# Reshaping a nanobody against a P-II nitrogen regulator

A glutamate projecting from a helix, right beside an arginine, was the landmark of this binding site. It belonged to the target, a P-II family nitrogen regulator from Bacillota, and the binder was a 120-residue nanobody. Nothing was measured at the bench: every structure and every effect on binding was a computed prediction.

Target sequence: MQMLVFITKQTECINPILADLLNRNISGATVIDCEGMLKAINESSIDPPPVFGSLRHFINPGQETVKMLMIIPRDDERLALVKQIIHEHAGRLDRPNTGIMFEIPVMNVEGVSKKS

Starting nanobody: QVQLQESGGGLVQPGGSLRLSCAASGFTISSYRMSWVRQAPGEGREWVSSIFSKDGKTYYADSVKGRFTIARDNVKNTLYLLMDSLKSDDTAVYYCARAEDDDGPEYDSWGQGTQVTVSS

The predicted pose of the binder on its target:
Amino acid sequence: MQMLVFITKQTECINPILADLLNRNISGATVIDCEGMLKAINESSIDPPPVFGSLRHFINPGQETVKMLMIIPRDDERLALVKQIIHEHAGRLDRPNTGIMFEIPVMNVEGVSKKS
Amino acid sequence: QVQLQESGGGLVQPGGSLRLSCAASGFTISSYRMSWVRQAPGEGREWVSSIFSKDGKTYYADSVKGRFTIARDNVKNTLYLLMDSLKSDDTAVYYCARAEDDDGPEYDSWGQGTQVTVSS
Repeated sequence: MQMLVFITKQTECINPILADLLNRNISGATVIDCEGMLKAINESSIDPPPVFGSLRHFINPGQETVKMLMIIPRDDERLALVKQIIHEHAGRLDRPNTGIMFEIPVMNVEGVSKKS
Repeated sequence: QVQLQESGGGLVQPGGSLRLSCAASGFTISSYRMSWVRQAPGEGREWVSSIFSKDGKTYYADSVKGRFTIARDNVKNTLYLLMDSLKSDDTAVYYCARAEDDDGPEYDSWGQGTQVTVSS
């Protein structure tokens, strides 16, 4: 089995993705609120390197929300459905700063319903 | 009575193309999720592609994406798998399957299969 991980700054796409997953009777997605390196640097007391110092005035210090979606689809068909739903809402991931998606092999999965 | 019959398999060189057909009878293929599933010798069954009843959307395993195309002809009540850029790893018996419902994991009807052999 594979765990699919999708991390994005386009957080507005998460709710439409979850809705489409439910419409396909795909359950078990977990969404985690995350913090990217740039937000972590801005909110810390860490003094940036001189190069980063020159870049700070171009960076909006507002809330940059990053979300991570995790799901363990029960088979390869469901995995393909989830990936396509993500692409439909998040667009192409080959452009900079759009997001990242990857799979992790998992062993001995418990607590997964065969029907859902 | 529901029946599925695959055809169009054969021997092909790497890089070649084949079109598989699955003639359906006893039901309307546009009313069901239809899938291709393959089985290589000594292996378990591997899902290849599906086409959904609700919206006609198509889905592919990563191993065949960009090379294979699933399609259906509702007039002929026939499912197709167009296979291009074939590799030795595509060697398998290919089965046509009907899903019990559009969103569930179960298949309730299977064909007999058609052999595809890709050899150099």

Residues were numbered sequentially along each chain, without an antibody scheme. That glutamate, target Glu77, met binder Arg33 in CDR1, Trp47 in the framework, Ser50 in CDR2 and Tyr107 in CDR3. Elsewhere, CDR2 lay across the target's helical residues Arg24, Leu81, Gln84 and Glu88, while CDR3 reached its loop residues Asn25 and Arg74. Each mutant was built on and compared with the current lead, initially the starting nanobody.

## 1. D103W

D103W gave a far worse predicted binder. In CDR3, Asp103 had rested against target Arg24 and Asn25, with a backbone hydrogen bond to Arg78. The mutant could not be placed reliably, so any blame on added bulk or lost charge was only an inference.

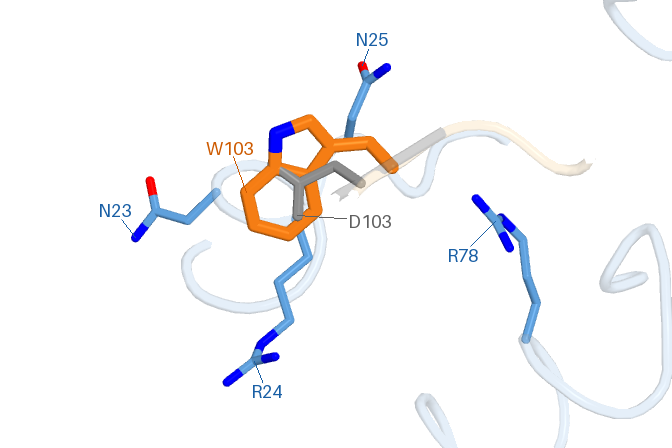
D103W near target Asn23, Arg24, Asn25 and Arg78, with the old side chain gray, the new one orange and target residues blue. In every panel, a dashed line is a polar contact in that particular model; some don't hold up in repeat predictions, and the text doesn't count them.

## 2. D55W

D55W registered as a large predicted regression from the current lead. Asp55 in CDR2 had formed a salt bridge with target Arg24, a pairing that neutral tryptophan cannot supply. No dependable binding geometry emerged.

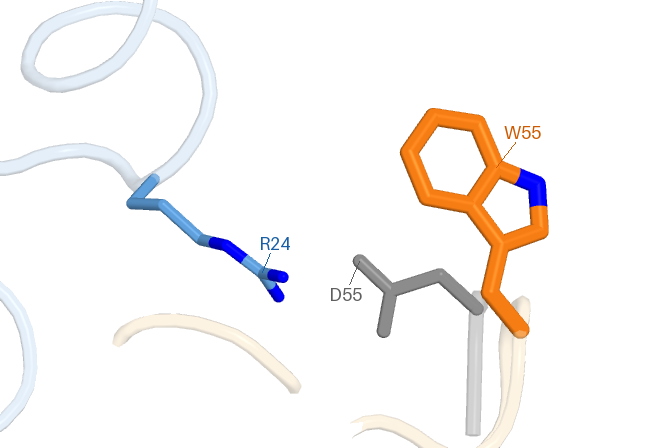
D55W beside target Arg24, with the mutant laid onto the earlier design's pose.

## 3. R33H/S35N

Against the target, the R33H/S35N form was predicted to perform far worse than the current lead. In CDR1, Arg33 had made a salt bridge with target Glu77, which binder Ser35 only grazed. Histidine, shorter and mostly uncharged, probably could not sustain that bridge, but the pose was uncertain and the replacements were not separated.

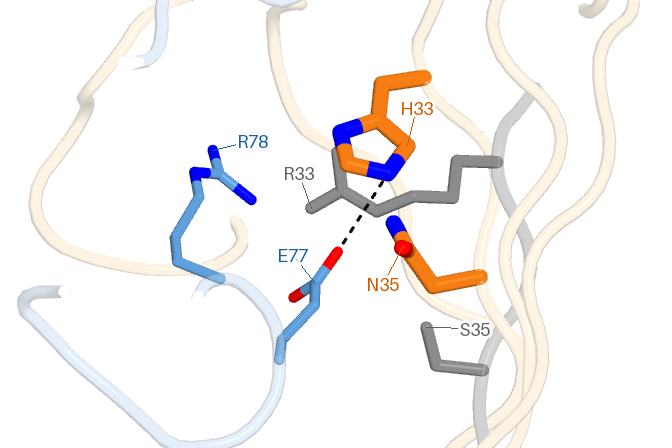
R33H/S35N with target Glu77 and Arg78.

## 4. D55L

Basically, D55L pushed predicted binding sharply downward. Leucine is much closer to aspartate in size than tryptophan is, yet it too left the nanobody without a trustworthy pose. This suggested that binder position 55 needed its charge pairing with target Arg24.

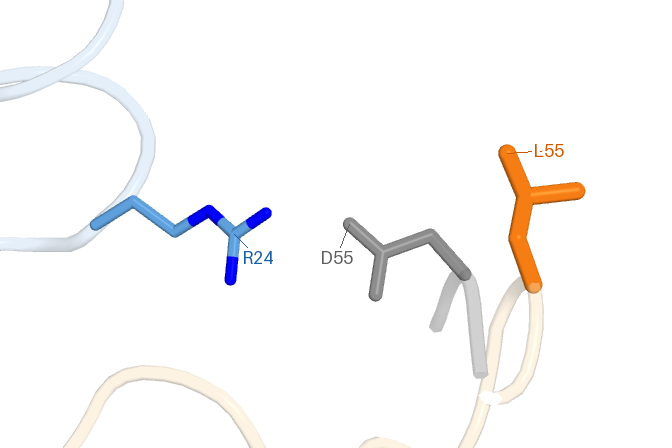
D55L beside target Arg24.

## 5. F52Y

The computed outcome of F52Y for engagement of the target was an improvement. Phe52 in CDR2 had leaned on target Arg24 and Leu81, whereas Tyr52 hydrogen-bonded to target Glu77. Binder Asp103 and Gly104 also gained backbone hydrogen bonds to target Arg74, and the positive target neighbour of binder Arg33 changed from Arg78 to Arg74.

The added hydroxyl plausibly suited a ring surrounded by charged groups. This mutant became the current lead.

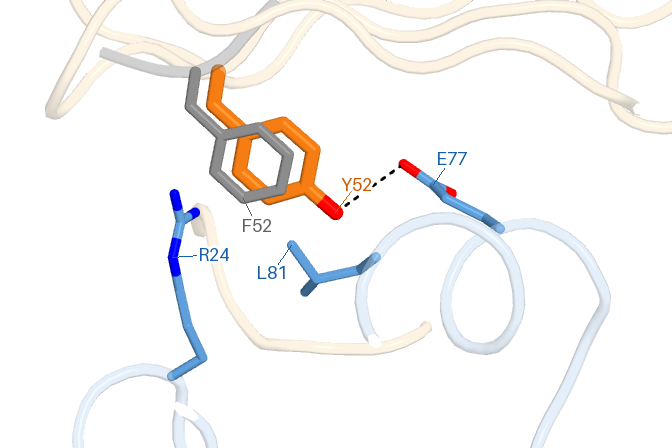
F52Y with target Arg24, Glu77 and Leu81.

## 6. D103W

Carrying D103W, now alongside Tyr52, the modelled complex appeared far less stable than that of the current lead. Binder Trp103 lay against target Arg24, giving up the aspartate's contact with target Asn25 and its backbone bonds to Arg74 and Arg78. Binder Gly104 also lost its bond to Arg74, suggesting that the large ring disturbed the loop's fit.

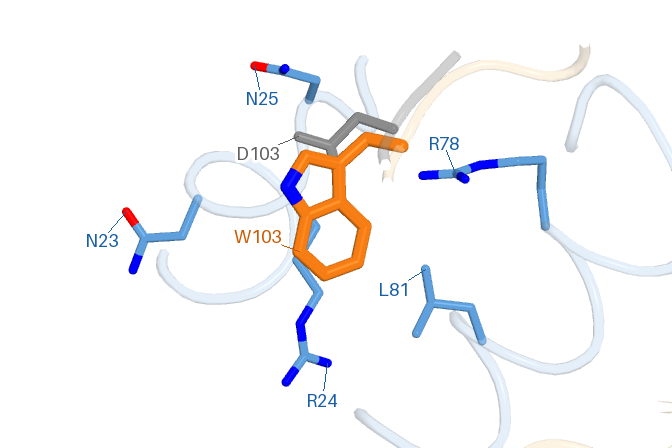
D103W with target Asn23, Arg24, Asn25, Arg78 and Leu81.

## 7. I29V/K57Y

I29V/K57Y gave a better predicted binder. Lys57 in CDR2 had formed a salt bridge with target Glu88 but sat near the target's positively charged Arg24. Tyrosine spread across target Arg24, Leu81, Gln84 and Glu88, hydrogen-bonding to Gln84 and Glu88. Binder Lys54 gained a hydrogen bond to the backbone of target Asn23, and binder Thr58 a backbone bond to Gln84. Binder Tyr52 switched its bond from target Glu77 to Arg78, while binder Arg33 and Trp47 lost some packing.

Position 29 in CDR1 made no lasting contact before or after. Broader packing and relief of repulsion at position 57 were therefore the likelier explanation, although neither replacement was tested alone. Both joined Tyr52 in the current lead.

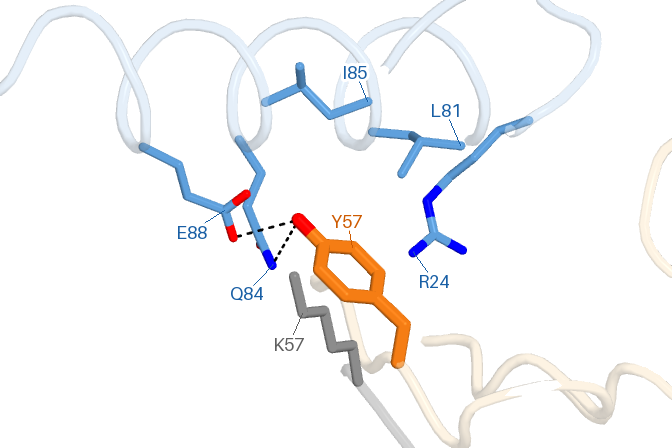
K57Y with target Arg24, Leu81, Gln84, Ile85 and Glu88.

## 8. Y52Q/D103Q

Y52Q/D103Q marked a predicted regression from the current lead. Binder Gln52 hydrogen-bonded to target Arg24 but lacked the ring's packing against Arg24 and Leu81 and its bond to Arg78. Binder Gln103 still touched target Asn25 without hydrogen-bonding to it, and its backbone bond moved from target Arg74 to Arg78. Either replacement could have been costly.

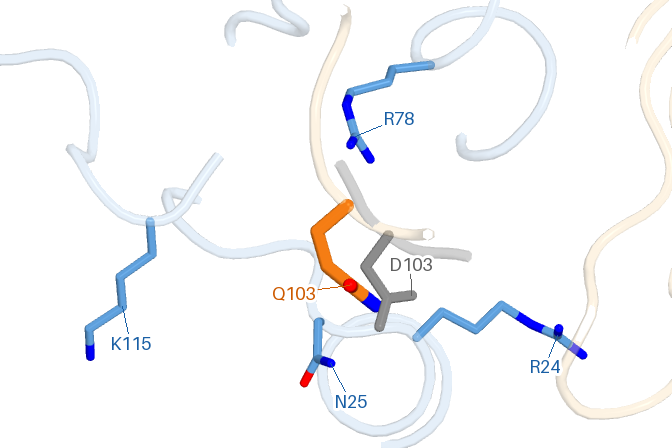
D103Q with target Arg24, Asn25, Arg78 and Lys115.

## 9. Y57F/Y59R

The Y57F/Y59R form was expected to perform far worse against the target than the current lead. Its placement was too uncertain to yield contacts. Phenylalanine removed the hydroxyl with which binder Tyr57 had engaged target Gln84 and Glu88, while arginine replaced CDR2's Tyr59, which had bonded to target Glu77 and covered Leu81. The loss could not be assigned to either alone.

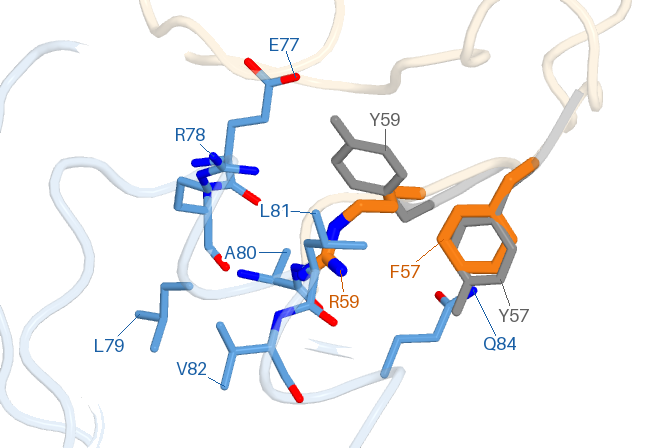
Y57F/Y59R laid onto the earlier design's pose, with target Glu77, Arg78, Leu79, Ala80, Leu81, Val82 and Gln84.

## 10. D103E/P105D

In essence, D103E/P105D drove computed binding downward. In CDR3, Pro105 had nestled against target Arg74 and Lys114, and Asp105 made new salt bridges with target Arg74 and Arg78. However, binder Glu103 kept the aspartate's charge without its hydrogen bonds to target Asn25 and Arg74, and binder Gly104 and Lys54 lost their bonds too. New salt bridges apparently could not offset a longer side chain at 103, the loss of proline's rigidity, or both.

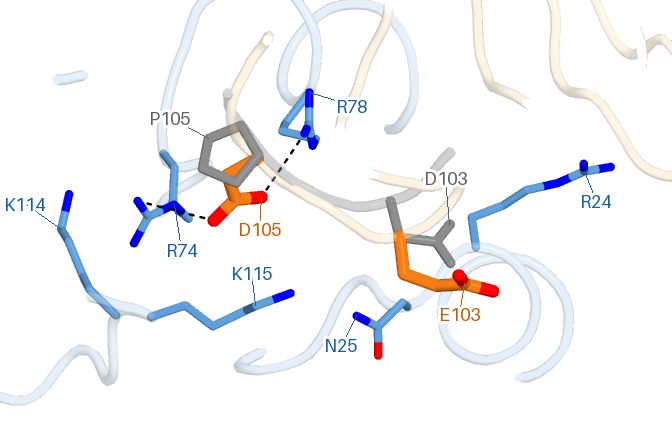
D103E/P105D with target Arg24, Asn25, Arg74, Arg78, Lys114 and Lys115.

## 11. K54Q/D103Q

For engagement of the target, the predicted outcome of K54Q/D103Q was a loss. Gln54 in CDR2 did not maintain the lysine's bond to the backbone of target Asn23. Binder Gln103 retained only packing against target Asn25, and the bonds from binder Tyr52 to target Arg78 and from binder Gly104 to target Arg74 disappeared. Both loops lost contacts, so both replacements may have contributed.

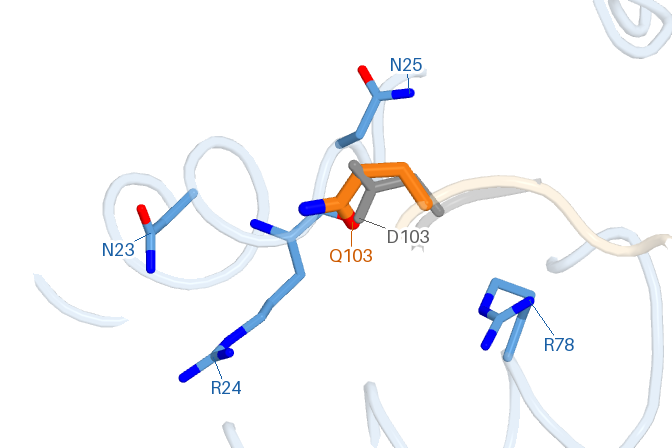
D103Q with target Asn23, Arg24, Asn25 and Arg78.

## 12. S50F

With S50F, the modelled complex looked much less stable than that of the current lead. The binder's small Ser50 had hydrogen-bonded to target Glu77. Phenylalanine has no hydroxyl and probably crowded this polar cluster, though no reliable pose was available to confirm it.

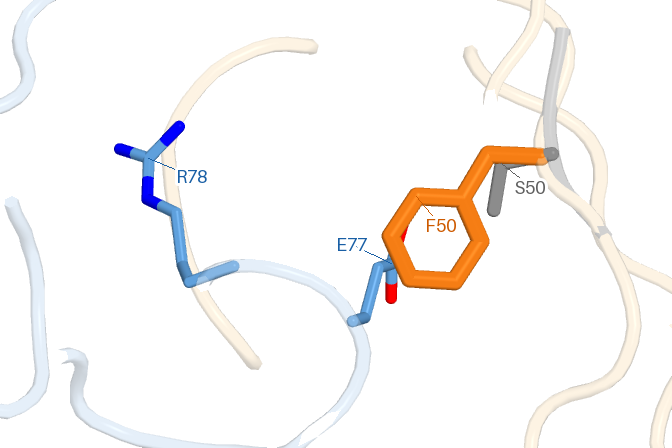
S50F laid onto the earlier design's pose, with target Glu77 and Arg78.

## 13. R33H/D55K

R33H/D55K made a far worse binder by prediction. The replacements removed the binder's salt-bridge partners for target Glu77 and Arg24, and lysine put a positive charge where it would be expected to repel Arg24. As with the earlier changes at these positions, no convincing arrangement of the complex emerged.

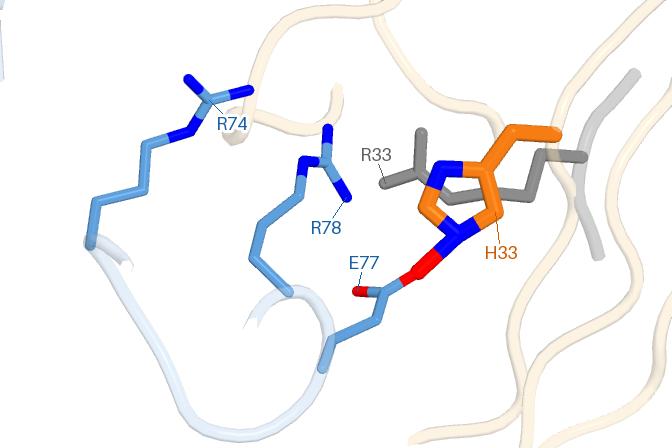
R33H with target Arg74, Glu77 and Arg78.

## 14. D103Y

D103Y came out as a computed step back from the current lead. Binder Tyr103 rested on target Arg24 and Asn25 but lost the hydrogen bonds to Asn25 and Arg74, while binder Tyr52 and Lys54 also lost bonds. As with tryptophan, aromatic packing seemed a poor exchange for a short acidic side chain in this basic region.

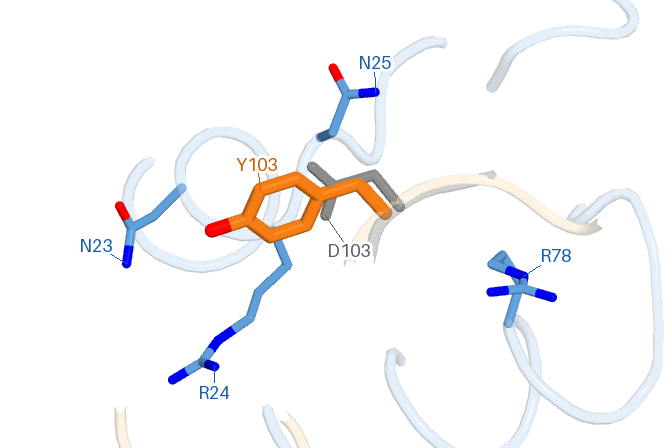
D103Y with target Asn23, Arg24, Asn25 and Arg78.

## 15. Y59N

Against the target, the Y59N form performed worse in the predictions than the current lead. Binder Tyr59 had bonded to target Glu77 and pressed against it and Leu81, whereas asparagine merely brushed target Glu77, Ala80, Leu81 and Gln84. Binder Tyr52 redirected its bond from target Arg78 to Glu77. Polarity without the ring's reach appeared insufficient here.

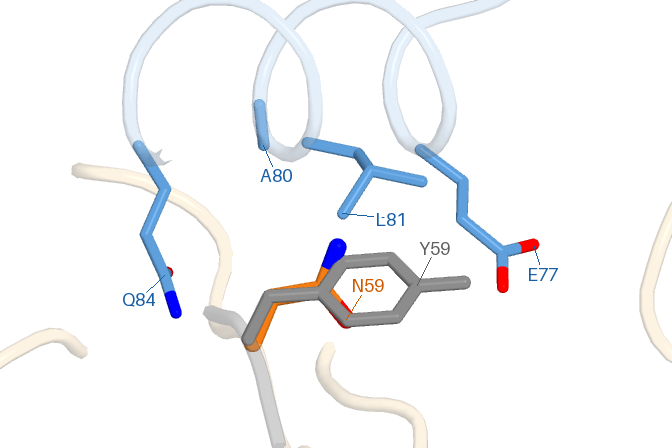
Y59N with target Glu77, Ala80, Leu81 and Gln84.

## 16. Y57H

Put simply, Y57H lowered predicted binding. Binder His57 hydrogen-bonded to target Arg24 but surrendered the tyrosine's broad packing and its bonds to target Gln84 and Glu88. The bonds gained by binder Lys54 and Thr58 in mutant 7 vanished as well. Because binder Val29 was still present, this supported the inference that Tyr57 organized that part of the interface.

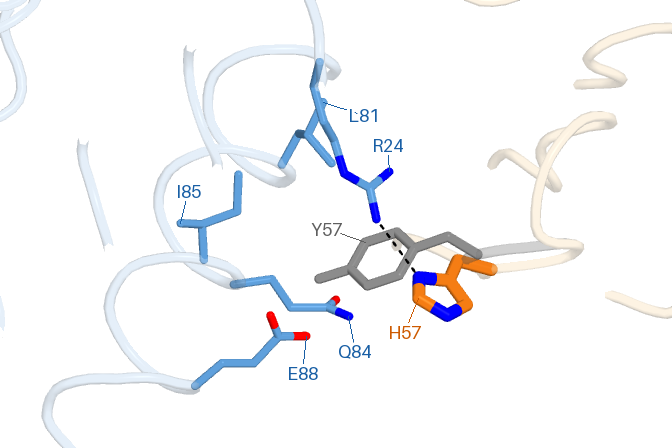
Y57H with target Arg24, Leu81, Gln84, Ile85 and Glu88.

## 17. S50G/P105S

The predicted outcome of S50G/P105S for target engagement was essentially no change. Binder Gly50 lost the bond to target Glu77, and binder Ser105 only skimmed target Asp75 and Arg78, where proline had contacted Arg74 and Lys114. Binder Tyr60 gained a backbone bond to target Gln84, but the contacts did not clearly explain why the losses were tolerated. The replacements were not kept.

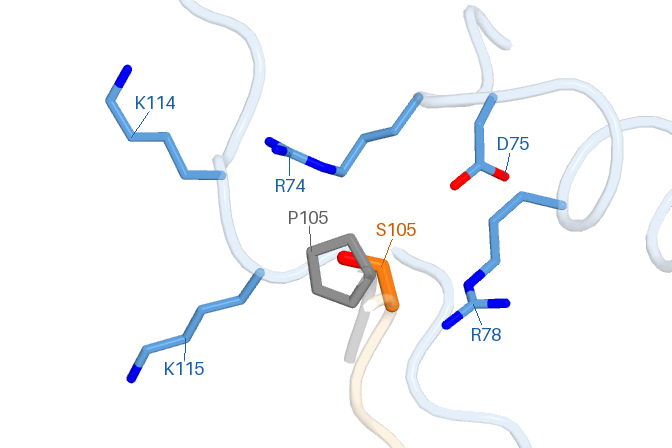
P105S with target Arg74, Asp75, Arg78, Lys114 and Lys115.

## The resulting design

The best design overall was mutant 7, carrying I29V/F52Y/K57Y. It was predicted to bind far better than the starting nanobody, with moderate confidence in its modelled interface.

Final sequence: QVQLQESGGGLVQPGGSLRLSCAASGFTVSSYRMSWVRQAPGEGREWVSSIYSKDGYTYYADSVKGRFTIARDNVKNTLYLLMDSLKSDDTAVYYCARAEDDDGPEYDSWGQGTQVTVSS

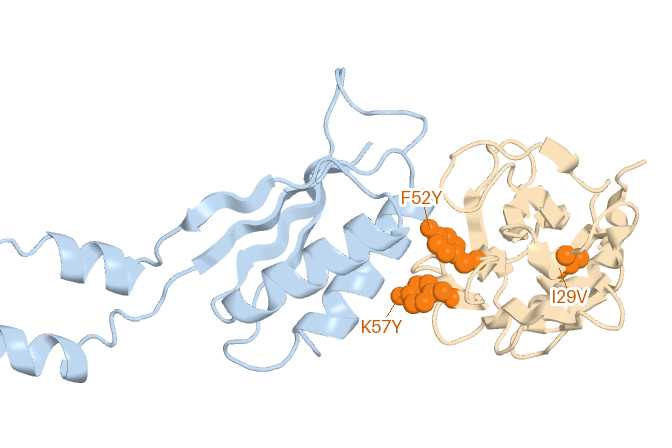
The whole final complex, with the target pale blue, the binder pale orange and the side chains changed by I29V/F52Y/K57Y as orange spheres.

## What this target wants from a binder

The predictions favored tyrosines at binder positions 52, 57 and 59. Their rings gathered around target Leu81, while their hydroxyls could reach target Arg78, Gln84, Glu88 and Glu77. They also favored keeping complementary charges, with binder Asp55 opposite target Arg24 and binder Arg33 opposite target Glu77, although Arg33 was only ever replaced together with another residue. In CDR3, the short Asp103 was preferred, bonding to target Asn25 while the loop's backbone engaged target Arg74.

The changes to avoid, by these predictions, were bulk at binder position 50, aromatic and probably other longer side chains at 103, loss of the acid at 55, and smaller polar substitutes for the tyrosines. Small residues at 50 and 105 were tolerated together but brought no gain. Overall, the favored designs combined aromatic packing with hydrogen bonding in CDR2 and preserved the backbone contacts of CDR3.